Engineer: A lone phenylalanine, next to a glutamate on a helix, is the only aromatic residue in this site. The target is a HigA family addiction module antidote protein from unclassified Candidatus Rokubacteria.

Its sequence: MKPRHPIHPGEILLEEFLRPAGLHQRQLAAKLGWTAAKLNELVKGKRGVTADSALDLAKALGTSPELWMNLQMMWDLRRAEIRRKAS

The starting nanobody: QVQLQESGGGLVQAGGSLRLSCAASGSTKDIHYMGWYRQAPGKLRELVAAIKAIGPPKYADSVKGRFTISRDNAKNTVYLQMNSLKAEDTAVYYCNARQLSYRGRYDYWGQGTQVTVSS

This is the structural model for those sequences.
């Protein structure tokens, strides 16, 4: 059985929204009211989704805000599990 | 779990019009893609038209200018307006929806509706 690992919210954003639309990060950042750096860090998995960011994403993309918060929660939980096993 | 129900298919003369509908029911939160595919006998299923969460709708080259996809934001229902129908449009038309959740990606298909264009 393959180990389960969660999908970072940035991966969902890139693969399910940006790539299918042919949309550059700069264009989405402008729609969100975010800096390009903030969006790039999220897409690269270097930044998590806060509740405020989840609300922004939901409005811009037509999703629930809970989608983003739950993706972040599952990511954080899995990372903590991996860290605790490694220590 | 999402169920898709297509309607609006039937027999129509070449040059005519039909409007297909696909209603999604069940746990429909976070459906971010809906589209229509078609399959004629002996051929592979092909994309006809899709509406994504962002960006313009996508159309197969063979239907551009003749078909229009639209979505009712409140009802998780997608429509395909098919004008200037040709015999080559004869196929079973399938609705497709893609849903996101914290557990992954889910893909759903309707049972299909027959469109037959007589010459």
């Amino acid at each position: 059985m393959k180990p389960r690992h969660p999908i970072h919210p940035g991966e969902i954003l890139l693969e399910e929204f940006l790539r299918p639309a042919g949309l550059h990060q700069r264009q989405l950042a402008a729609k969100l009211g975010w800096t390009a750096a903030k969006l790039n860090e999220l897409v690269k998995g270097k930044r998590g989704v806060t509740a405020d960011s989840a609300l922004d994403l939901a409005k811009a993309l037509g999703t629930s805000p809970e989608l983003w918060m739950n993706l972040q929660m599952m990511w954080d939980l899995r990372r903590a599990e991996i860290r605790r096993k490694a220590s | 779990q999402v169920q898709l129900q297509e309607s609006g298919g039937g027999l129509v003369q070449a040059g005519g019009s039909l409007r297909l509908s696909c209603a999604a029911s069940g746990s429909t939160k976070d459906i971010h893609y809906m589209g229509w595919y078609r399959q004629a006998p002996g051929k592979l299923r092909e994309l006809v038209a899709a509406i994504k969460a962002i960006g313009p709708p996508k159309y197969a080259d063979s239907v551009k200018g003749r078909f229009t996809i639209s979505r009712d934001n409140a009802k998780n229902t997608v429509y395909l307006q098919m004008n200037s129908l040709k015999a080559e449009d004869t196929a079973v038309y399938y609705c497709n929806a893609r849903q996101l959740s914290y557990r992954g990606r889910y893909d759903y298909w309707g049972q299909g509706t027959q469109v037959t264009v007589s010459s």

Numbering is sequential along each chain, with no antibody scheme. What can we know about binding?

Analyst: Every structure and outcome here is computed, and nothing is measured. In the starting model, the binder's CDR loops gather around that pair, target E16 and F17.

Engineer: What does K52F in CDR2 do?

Analyst: The candidate ranks better and becomes the incumbent. Lysine hydrogen-bonds to the backbone of target P20, whereas phenylalanine lies across P20 and A21, a nonpolar patch that probably suits a ring. Binder I54 shifts from target F17 and A21 to L23, and binder K29 loses its salt bridge to target E66.

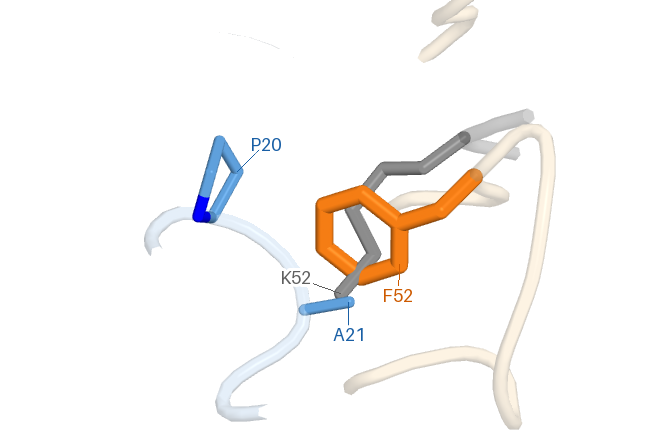
K52F beside target P20 and A21, with the old side chain gray, the new one orange and target residues blue. In every panel, a dashed line is a polar contact in that particular model; some don't hold up in repeat predictions, and the text doesn't count them.

Engineer: And H32A in CDR1?

Analyst: It is predicted to bind better, so it carries forward. Alanine gives up histidine's hydrogen bond to target E16 but still touches F17. Binder R98 now forms a salt bridge with E16, while binder Y33 reaches target P20 and binder A53 reaches target L61. The smaller side chain may let its neighbours settle closer.

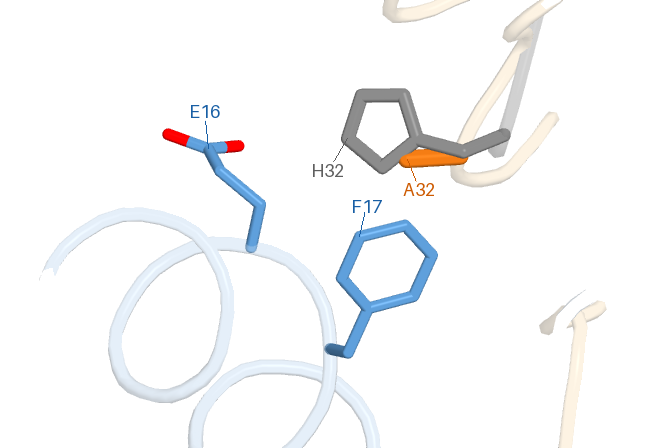
H32A with target E16 and F17.

Engineer: What about F52K, I54L and Y106L together?

Analyst: That ranks far worse. The restored lysine only grazes target P20. Leucine at 54 keeps target L61 but trades L23 and K31 for F17, and position 106 has no lasting contact either way. Losing the ring probably contributes, though the replacements cannot be separated here.

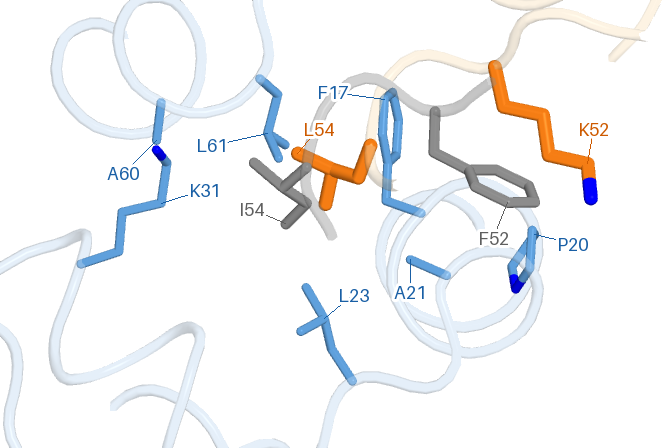
I54L and F52K among target F17, P20, A21, L23, K31 and L61.

Engineer: How does F52D fare?

Analyst: It is expected to be a much weaker binder. Aspartate scarcely reaches target P20 and A21, which phenylalanine covers. A short, charged side chain is costly to strip of water, and this patch seems to offer little in return.

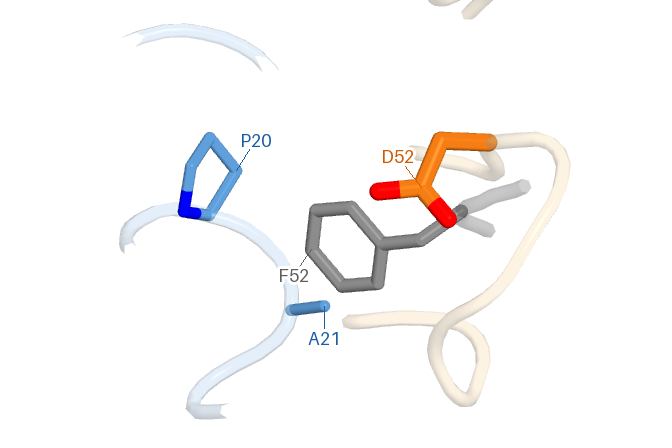
F52D next to target P20 and A21.

Engineer: Suppose the replacements are A53S, S101L and R103A?

Analyst: The candidate ranks worse. Serine at 53 gains a hydrogen bond to the backbone of target L61 but leaves F17. Alanine at 103 loses arginine's contact with target R4, including a backbone hydrogen bond, and position 101 stays marginal. The new bond apparently does not offset the losses.

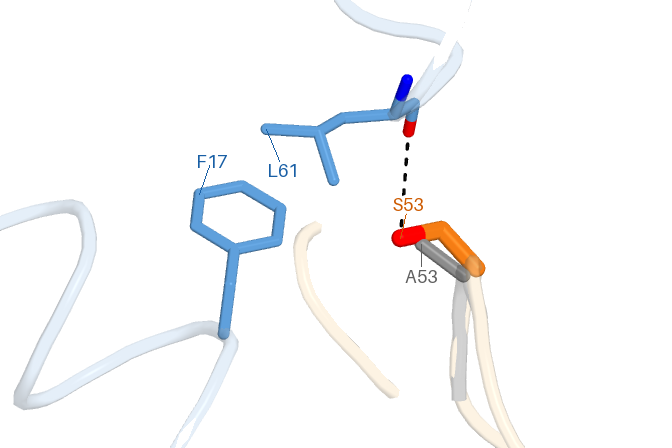
A53S with target F17 and L61.

Engineer: What happens with Y33L, L100F and R105Q?

Analyst: Predicted binding is far worse. Position 33 lets go of target P20, and position 100 of target L67. Glutamine at 105 cannot form arginine's salt bridges to target E11 and E16. Removing a positive charge beside those acids is a plausible cost, but it is not isolated.

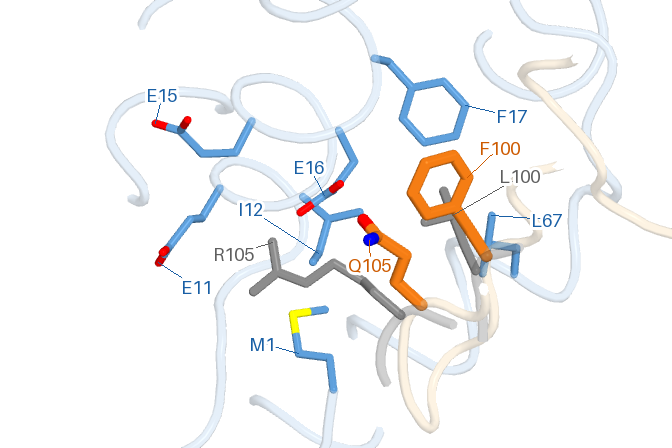
L100F and R105Q near target E11, I12, E16, F17 and L67.

Engineer: And A53F alone?

Analyst: It ranks about level, so the incumbent stays. Alanine touches target F17 and L61, while the ring lies along A60, L61 and G62. There seems to be room for bulk here, with no evident reward.

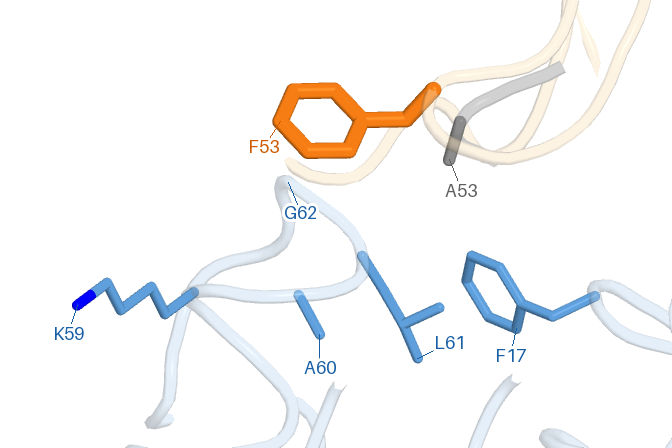
A53F beside target F17, A60, L61 and G62.

Engineer: What does R98F in CDR3 give?

Analyst: A candidate predicted to bind far worse. Phenylalanine still touches target E16, but arginine's salt bridge is gone, and no other contact changes. This suggests that the carboxylate needs a polar partner at position 98.

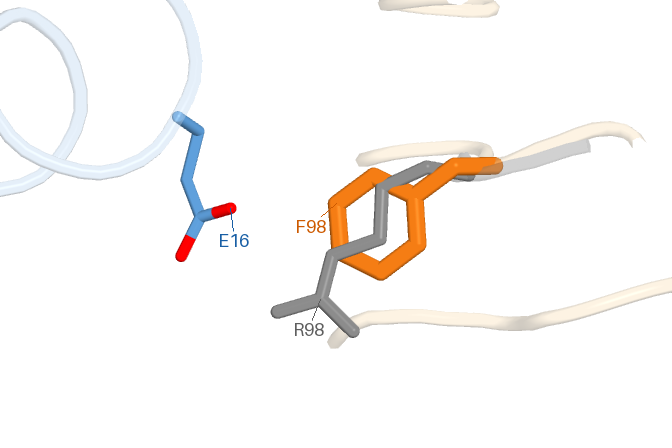
R98F with target E16.

Engineer: How about F52P?

Analyst: It ranks worse. Proline only brushes target P20 and leaves A21. Binder Y33, A53 and I54 also lose their respective contacts with target P20, L61 and L23. Proline lacks phenylalanine's reach, and its constrained backbone may reshape the loop.

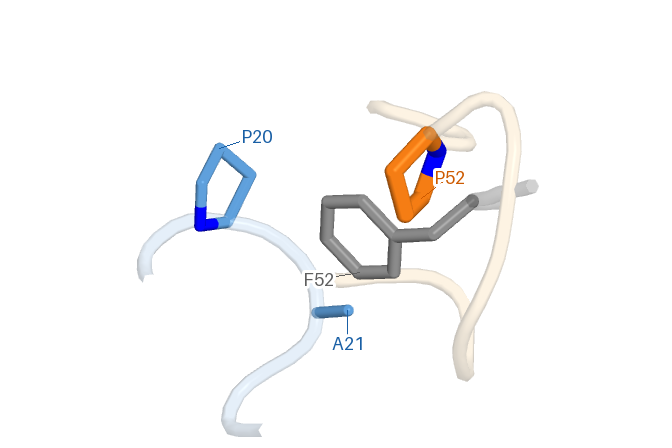
F52P near target P20 and A21.

Engineer: And D30W in CDR1?

Analyst: This is expected to be a far weaker binder. Aspartate hydrogen-bonds to both the backbone and side chain of target S64. Tryptophan loses those bonds and keeps only the contact with target L67. A small hydrogen-bond acceptor appears to fit this target loop in a way that bulk cannot replace.

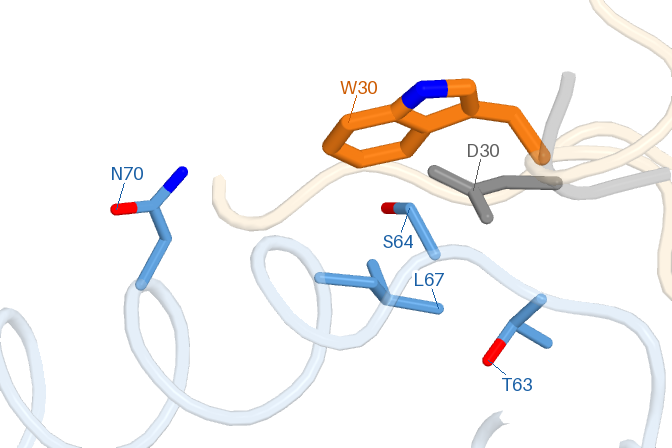
D30W among target T63, S64, L67 and N70.

Engineer: What comes of A32R, Y33A and F52R?

Analyst: Together they are predicted to bind worse. Binder R32 adds a salt bridge to target E16 and a hydrogen bond to its backbone, and binder R52 bonds to the backbone of target P20. However, the aromatic rings against P20 are gone, and binder A53 loses target F17 and L61. The added polar contacts may not repay that lost packing.

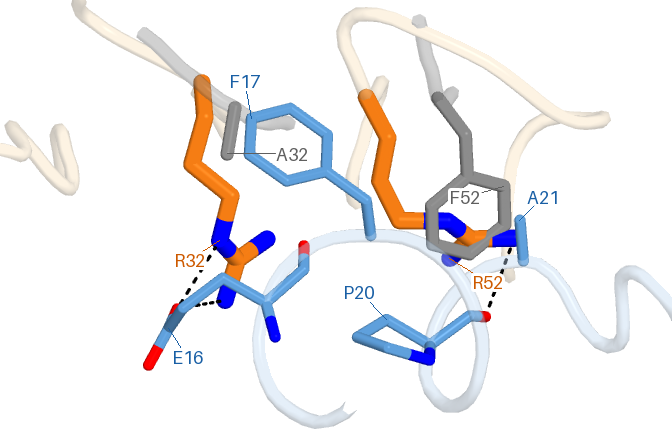
A32R and F52R with target E16, F17, P20 and A21.

Engineer: What about Y33R, L100N and Y106N?

Analyst: The candidate ranks far worse. Arginine at 33 exchanges contact with target P20 for a salt bridge to E16. Asparagine at 100 keeps target E16 and L67 but loses F17, and position 106 remains disengaged. Again, an added salt bridge is no guarantee of a better prediction.

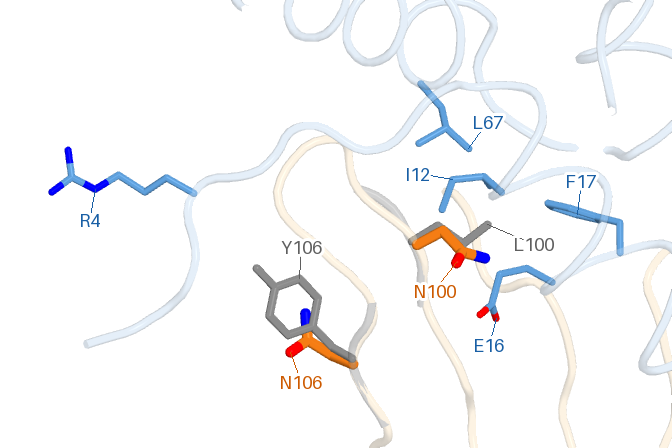
L100N and Y106N with target I12, E16, F17 and L67.

Engineer: How do K58R, R98P and Y102F do?

Analyst: They give an expected weaker binder. Binder K58 hydrogen-bonds to the backbone of target P20 and touches A21, whereas arginine only skims P20. Proline at 98 abandons target E16, and phenylalanine at 102 keeps target N70 and M74 but loses L71. Binder R105 also loses target E11 and I12. Any of these could contribute.

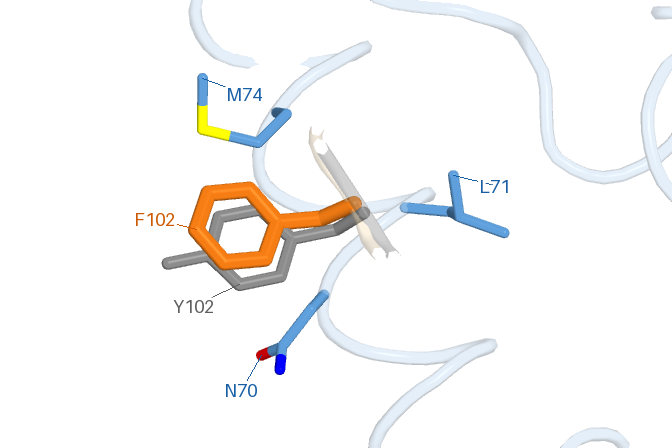
Y102F beside target N70, L71 and M74.

Engineer: And M34R, R98H and L100V?

Analyst: This candidate ranks better and becomes the incumbent, with all three carried forward. Histidine at 98 replaces the salt bridge to target E16 with a hydrogen bond, so the acid keeps a polar partner. Valine at 100 touches E16 but gives up target F17 and L67, and position 34 has no lasting contact before or after. Binder A53 loses target F17, and binder R105 loses target E11. The contacts do not explain the gain, and no single replacement can be credited.

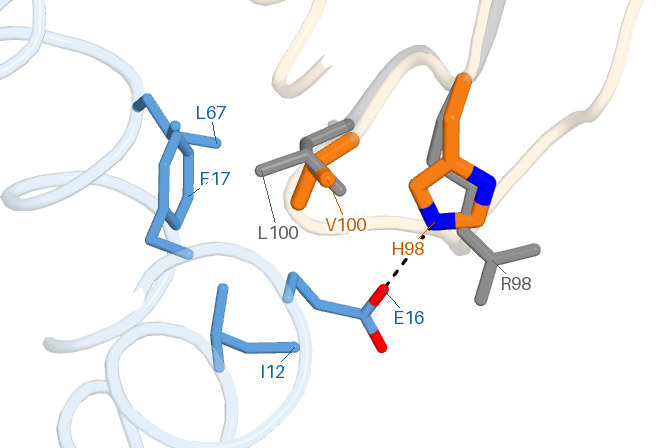
L100V and R98H near target I12, E16, F17 and L67.

Engineer: What do A32Y, Y33W and S101L do?

Analyst: The result ranks far worse. In the incumbent, binder A32 and Y33 meet target F17 and P20, while binder S101 grazes target L67 and L71. The candidate cannot be placed reliably on the target, so its contacts are unknown. Crowding in CDR1 is only a guess.

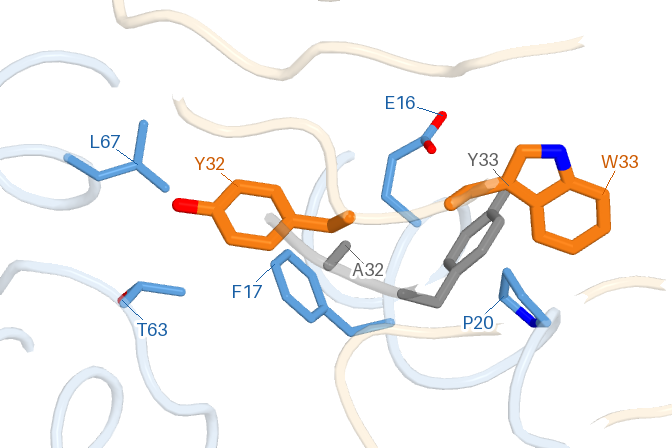
A32Y and Y33W with target E16, F17 and P20.

Engineer: And D30K, V100I and R105K?

Analyst: It is predicted to bind worse. Lysine at 30 loses aspartate's hydrogen bonds to target S64, although binder K29 picks up a backbone bond there. Isoleucine at 100 adds contact with target I12, while lysine at 105 loses I12 but keeps the salt bridge to target E16. The loss at position 30 echoes D30W, making it a likely but unproven cause.

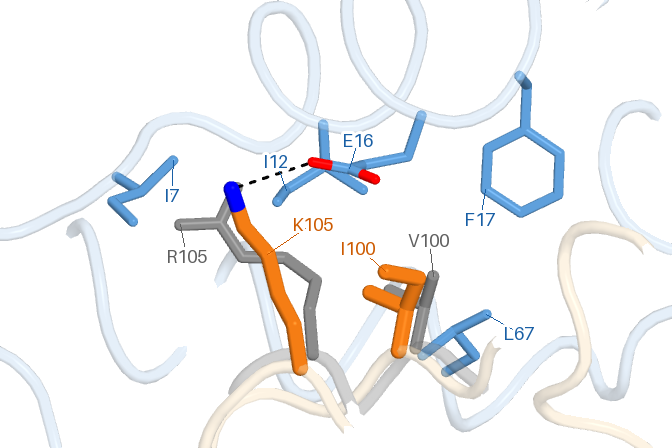
V100I and R105K among target I7, I12, E16, F17 and L67.

Engineer: Which design is best overall?

Analyst: The incumbent carrying H32A, M34R, K52F, R98H and L100V. It ranks far better than the start, and its interface is predicted with confidence.

Its sequence: QVQLQESGGGLVQAGGSLRLSCAASGSTKDIAYRGWYRQAPGKLRELVAAIFAIGPPKYADSVKGRFTISRDNAKNTVYLQMNSLKAEDTAVYYCNAHQVSYRGRYDYWGQGTQVTVSS

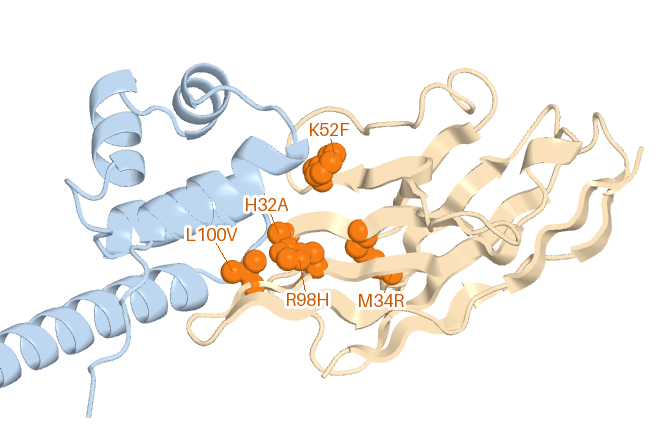
The whole final complex, with the target pale blue, the binder pale orange and side chains that differ from the start as orange spheres.

Engineer: What does this target want from a binder?

Analyst: Single replacements give the clearest guidance. The predictions favor phenylalanine at binder position 52 over target P20 and A21, a small side chain at 32 beside target F17, and aspartate at 30 to hydrogen-bond with target S64. At 98 they favor a polar partner for target E16: arginine, or histidine in combination with M34R and L100V.

Other positions change only in groups, so their roles are less certain. In the final model, binder Y33 and K58 meet target P20, binder I54 rests against target L23, K31 and L61, and binder Y102 covers target N70, L71 and M74. Binder V100 and R105 flank target E16, with R105 supplying a salt bridge.

The predictions disfavor charge or proline at 52, tryptophan at 30, phenylalanine at 98, and combinations that give up aromatic cover of target P20 for extra salt bridges.